# Mutating an antibody against a Bradyrhizobium DUF6894 protein

The target is a DUF6894 family protein from Bradyrhizobium: MARFYFHKHQDGKQIEDHKGRSFPDEQAACRHAFRAVAAIIGRIGRSDEQAGTYVGIEVHDGERTRCIVRAFIVVEHPRN

The starting antibody Fv, with heavy (HC) and light (LC) chains each numbered sequentially: VH: EVQLVESGGGLVQPGGSLRLSCAASGYSISDGYVNWVRQAPGKGLEWVGRIKPIFDFTQYSGKFKGRFTISADTSKNTAYLQMNSLRAEDTAVYYCAREIPSGARGLDVWGQGTLVTVSS VL: DIQMTQSPSSLSASVGDRVTITCRSSQSLLDSDGFYLLEWYQQKPGKAPKLLIYKASTLQSGVPSRFSGSGSGTDFTLTISSLQPEDFATYYCFQTLSTPYTFGQGTKVEIK

Every structure and binding outcome here is computed, and none is measured.

1. Could HC Tyr33→Ser/Arg50→Thr/Arg105→His give the binder a tighter hold on the target? No, the predicted hold is looser. The mutations remove an aromatic ring from CDR-H1 and arginines from CDR-H2 and CDR-H3. Neither design can be placed reliably on the target, so contacts cannot explain the result. The starting design remains the reference, meaning the best so far.

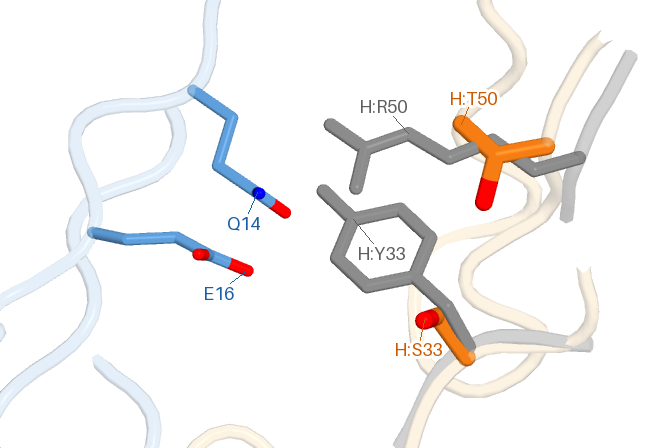
HC Tyr33→Ser/Arg50→Thr near target Gln14 and Glu16, with old side chains gray, new ones orange and target residues blue. Each close-up shows one of several predicted models, with close polar atoms joined by dashes; the discussion ignores those that don't recur across predictions.

2. On a budget that covers only improved binders, does HC Phe57→Val/Ser102→Glu with LC Asp33→His qualify? It doesn't; predicted binding goes down. CDR-H2 loses a ring, CDR-H3 gains an acid and CDR-L1 loses one, but both poses are too uncertain to suggest a cause.

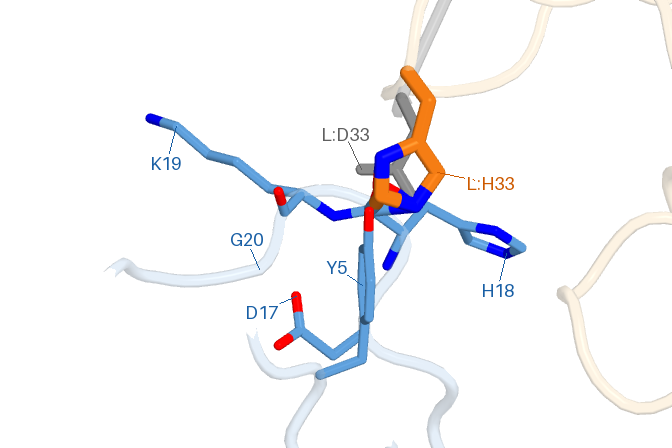
LC Asp33→His near target Asp17, His18 and Lys19, with the old binder laid onto the new pose.

3. Which binds more tightly, the HC Pro53→Ala/Pro101→Arg/Ser102→Ala variant or the reference? The variant, by a large predicted margin, and it becomes the reference. A well-defined pose emerges. In CDR-H3, Arg101 forms a salt bridge with target Glu16 and a hydrogen bond to target His18, while Ala102 rests against target Tyr5 and His60. Ala53 in CDR-H2 makes no lasting contact. The charge pair plausibly helps, though removing prolines may also let the loops settle differently.

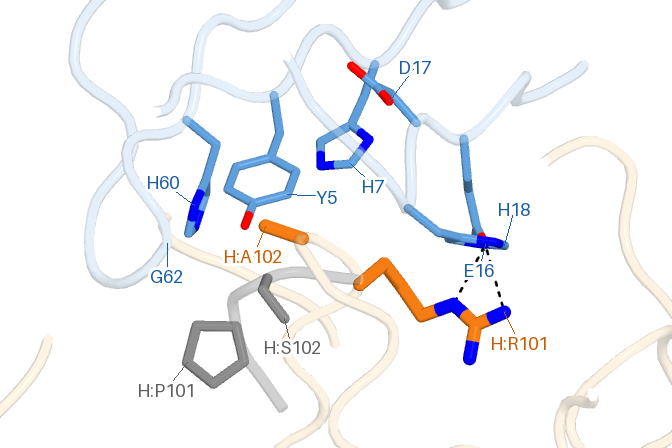
HC Pro101→Arg/Ser102→Ala among target Tyr5, Glu16, His18 and His60.

4. With HC Phe55→Pro/Ala104→Val, is binding tightened or loosened? Greatly loosened, by the look of the prediction. HC Phe55 in CDR-H2 lies across target strand residues His9, Tyr54, Glu58 and Ile68, whereas proline reaches only His9. Neighboring HC Ile54 also loses contacts, while HC 104 touches target His18 either way. The missing ring and a constrained backbone are the likelier causes.

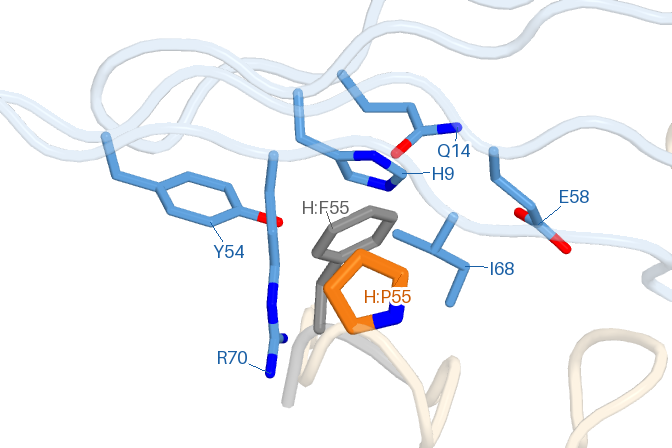
HC Phe55→Pro beside target His9, Tyr54, Glu58 and Ile68.

5. If we introduce HC Ala102→Met/Gly103→Leu, does binding go down? Yes, it is predicted to drop sharply. In the reference, HC Ala102 meets target Tyr5 and His60, and HC Gly103 hydrogen-bonds to target His18, backbone to backbone. The variant has no dependable pose, suggesting that this close approach leaves little room for bulk.

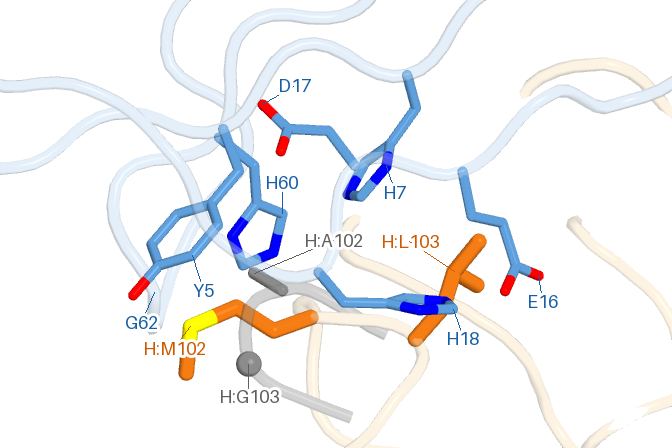
HC Ala102→Met/Gly103→Leu near target Tyr5, His18 and His60, with the variant laid onto the earlier pose.

6. Could HC Asp31→His/Phe55→Leu with LC Phe35→Gln tighten the hold? No, the modelled hold is far looser. In the reference, HC Asp31 in CDR-H1 hydrogen-bonds to target His60 and Thr65, HC Phe55 covers the strands, and LC Phe35 in CDR-L1 leans on target His18 and Lys19. Disturbing these separate patches together may be why the pose becomes uncertain.

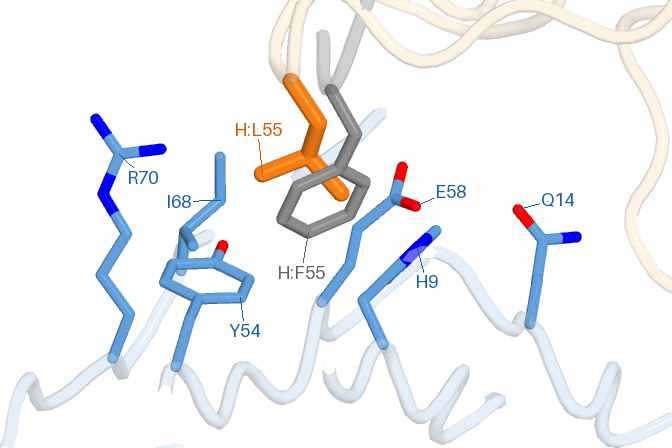
HC Phe55→Leu with target His9, Tyr54, Glu58 and Ile68.

7. Does HC Asp31→Ser/Phe55→Leu/Arg101→Tyr qualify as an improvement worth paying for? It doesn't; computed binding falls steeply. HC Ser31 keeps much of the aspartate's role, but HC Leu55 touches only target His9. HC Tyr101 leaves target Glu16 and His18 for Tyr5 and Gly62. Its new contacts apparently cannot make up for the lost charge pair and aromatic cover.

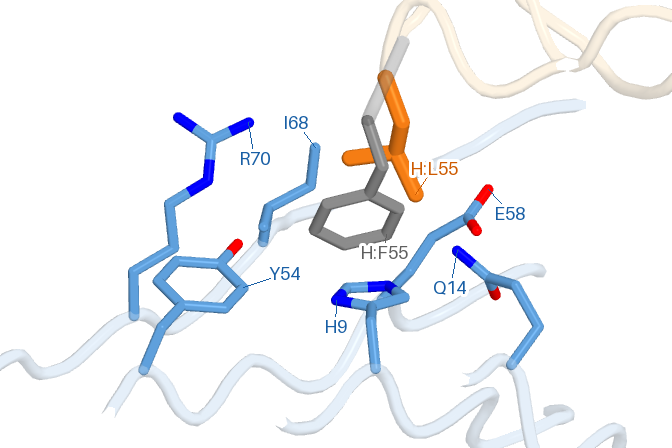
HC Phe55→Leu facing target His9, Gln14, Tyr54 and Ile68.

8. Between the HC Gly32→Ala/Ala102→Ser variant and the reference, which binds more tightly? The variant, according to the prediction, and both mutations carry forward. Restoring serine at HC 102 preserves the packing against target Tyr5 and His60 and adds hydrogen bonds to His7 and His60. A small hydroxyl seems well suited to these histidines. HC Ala32 has no persistent contact but could contribute by steadying CDR-H1.

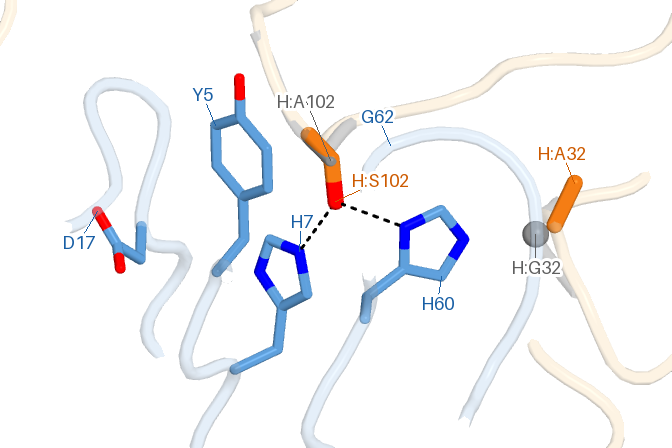
HC Gly32→Ala/Ala102→Ser with target Tyr5, His7 and His60.

9. Does HC Asp31→Lys/Ile54→Val tighten or loosen binding? It loosens it considerably in the model. HC Lys31 lacks the aspartate's hydrogen bonds to target His60 and Thr65 and puts a positive charge beside target Arg64, probably a poor match. In CDR-H2, the shorter Val54 still touches target Ile68 but no longer reaches Glu58 or Thr65.

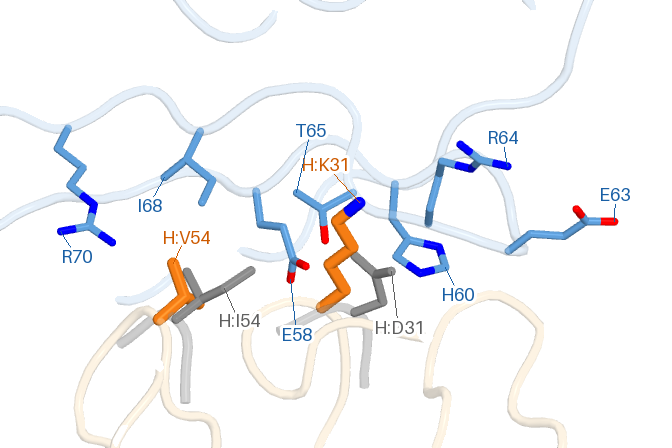
HC Asp31→Lys/Ile54→Val near target Glu58, Arg64, Thr65 and Ile68.

10. Does binding go down with HC Ile54→Val/Phe57→Gln? Yes, a drop is predicted. HC Val54 again falls short of target Glu58 and Thr65. HC Phe57 spans target His9, Gly12, Lys13 and Gln14, while glutamine hydrogen-bonds to His9 and Gln14 but packs only against His9. The new polar bonds seem not to repay the lost packing.

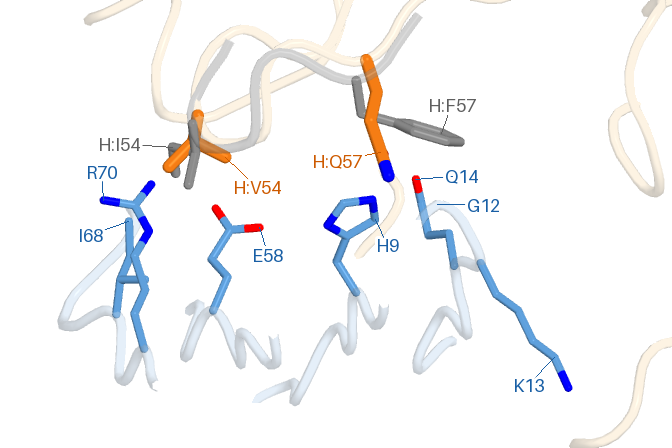
HC Ile54→Val/Phe57→Gln with target His9, Lys13, Gln14 and Ile68.

11. Could HC Ile54→Pro with LC Phe35→Val strengthen the grip? No, a much weaker grip is expected. HC Pro54 retains the backbone hydrogen bond to target Arg70 but none of isoleucine's packing, and LC Val35 loses touch with target His18 and Lys19. Both replacements look too short for these surfaces.

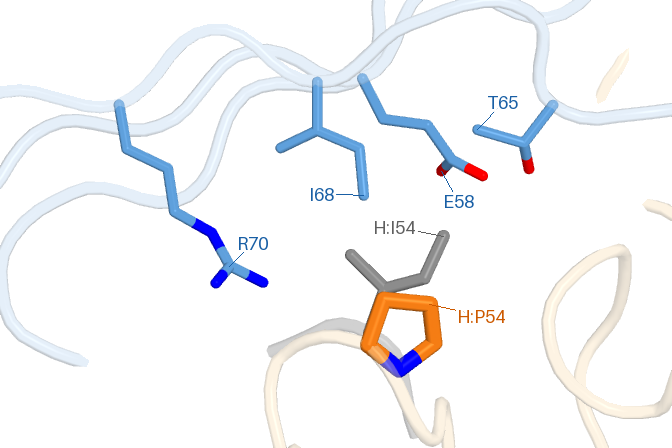
HC Ile54→Pro beside target Glu58, Thr65, Ile68 and Arg70.

12. If only gains make the cut, does HC Lys52→Thr with LC Asp31→Trp qualify? It doesn't; predicted binding is far lower. In CDR-H2, Thr52 hydrogen-bonds to target Gln14 but gives up lysine's salt bridge to target Glu58. In CDR-L1, Trp31 touches target His18 without the aspartate's hydrogen bond. HC Ile54 and Phe55 also shed contacts, so the damage may spread along the loop.

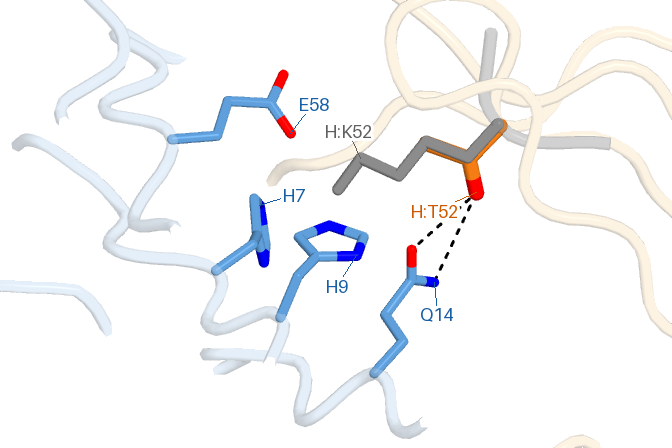
HC Lys52→Thr near target Gln14 and Glu58.

13. Set HC Asp31→Ala/Ser102→Thr with LC Phe35→Tyr against the reference: which binds more tightly? The reference does, by a wide computed margin. HC Thr102 keeps serine's contacts, but HC Ala31 loses its hydrogen bonds and only grazes target Glu58 and Thr65. The bond from HC Ser30 to target Thr65 goes too, and LC Tyr35 misses target Lys19. Weaker CDR-H1 anchoring is a plausible cause.

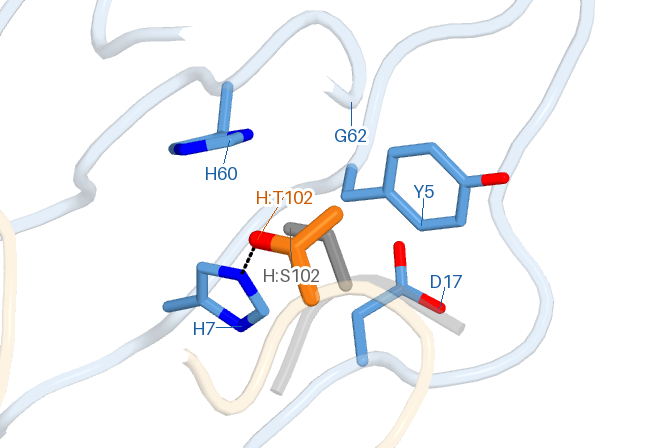
HC Ser102→Thr among target Tyr5, His7 and His60.

14. With HC Arg50→Tyr/Phe57→Val/Arg101→Glu, is binding tightened or loosened? Severely loosened, the prediction suggests, and no trustworthy pose remains. Both arginines form salt bridges with target Glu16 in the reference. Removing them and adding an acid probably turns attraction into repulsion, while HC 57 also loses its ring.

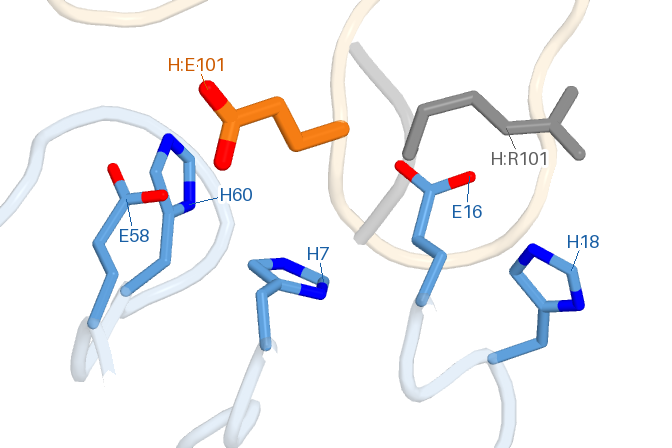
HC Arg101→Glu near target Glu16, His18 and Glu58.

15. If we introduce HC Arg101→Lys with LC Asp33→Asn, does binding go down? No, predicted binding holds about steady, and the reference stays. HC Lys101 still lies against target Glu16 and His18, and although HC 50 and 101 lose their salt bridges to Glu16, HC Lys52 gains one. LC Asn33 loses hydrogen bonds to the backbone of target His18 and Lys19 but removes a negative charge near target Asp17. These changes may roughly cancel.

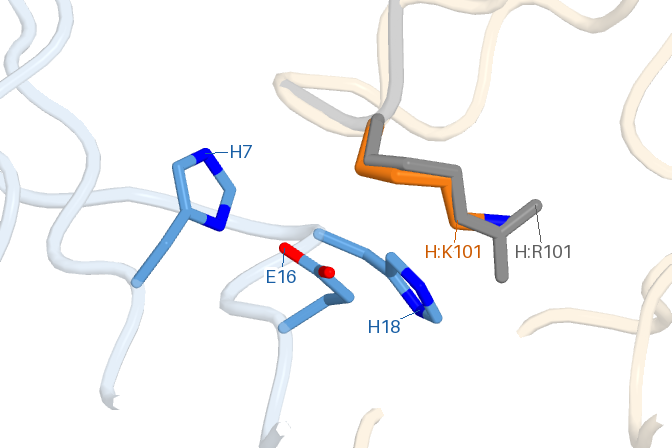
HC Arg101→Lys with target His7, Glu16 and His18.

16. Could HC Phe57→Leu/Ser102→Tyr/Ala104→His give a tighter hold? No, the predicted hold is much looser, and the variant cannot be placed with confidence. In the reference, little HC Ser102 nestles by target Tyr5, His7 and His60, and HC Ala104 touches target His18. Rings probably crowd these spots, though losing HC Phe57 may also matter.

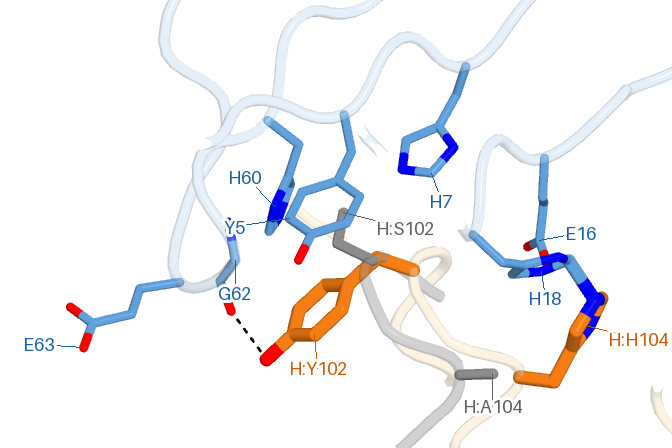
HC Ser102→Tyr/Ala104→His near target Tyr5, His7, His18 and His60.

17. Does HC Lys52→His with LC Phe35→Asp/Ser98→Asp earn a place in a budget for better binders? It doesn't; modelled binding goes down. HC His52 offers target Glu58 a hydrogen bond in place of a salt bridge, and LC Asp35 loses the ring's contacts with target His18 and Lys19. Either could explain the decline. LC 98, in CDR-L3, makes no consistent contact before or after.

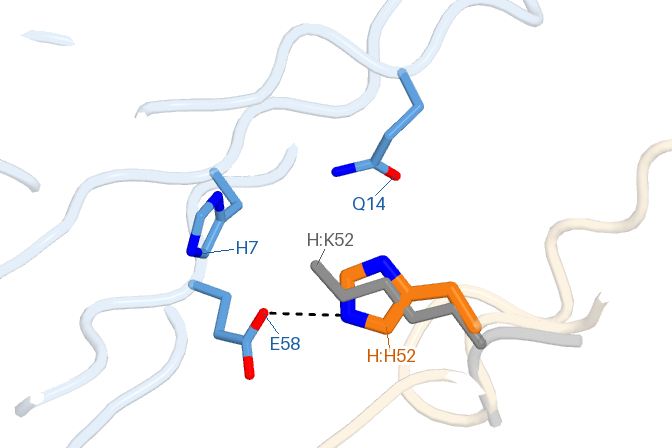
HC Lys52→His beside target His7, Gln14 and Glu58.

The best design overall comes from trial 8 and is predicted to bind far better than the start. Because HC 102 returns to serine, its net mutations are HC Gly32→Ala/Pro53→Ala/Pro101→Arg.

Its sequence is: VH: EVQLVESGGGLVQPGGSLRLSCAASGYSISDAYVNWVRQAPGKGLEWVGRIKAIFDFTQYSGKFKGRFTISADTSKNTAYLQMNSLRAEDTAVYYCAREIRSGARGLDVWGQGTLVTVSS VL: DIQMTQSPSSLSASVGDRVTITCRSSQSLLDSDGFYLLEWYQQKPGKAPKLLIYKASTLQSGVPSRFSGSGSGTDFTLTISSLQPEDFATYYCFQTLSTPYTFGQGTKVEIK

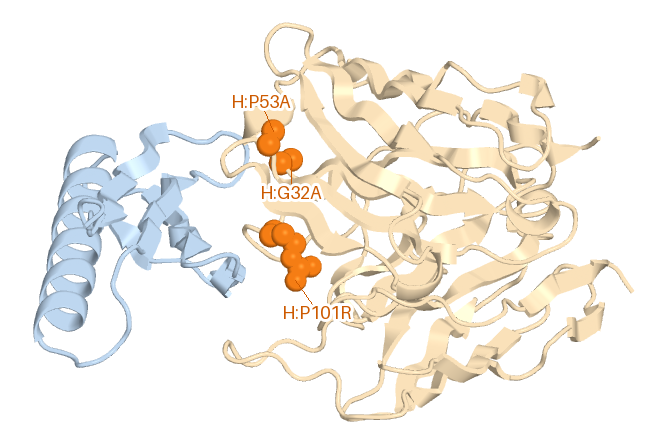
The final complex, with the target pale blue, the binder pale orange and side chains that differ from the start as orange spheres.

What does this target want from a binder? Every trial combines mutations, so individual preferences are inferences. The predictions favor positive side chains facing target Glu16 and Glu58, supplied by HC Arg50, Lys52 and Arg101, with lysine at 101 tolerated alongside LC Asn33. They favor large hydrophobic residues over the target's strands, namely HC Ile54, Phe55 and Phe57, and LC Phe35 against target His18 and Lys19. They also favor hydrogen bonds from HC Asp31 to target His60 and Thr65 and from LC Asp31 to target His18, plus a compact HC Ser102, Gly103 and Ala104, with the serine reaching target His7 and His60.

The predictions argue against bulk at HC 102 to 104, proline at HC 54 or 55, trimming the hydrophobic side chains, and placing an acid by target Glu16 or a positive charge by target Arg64.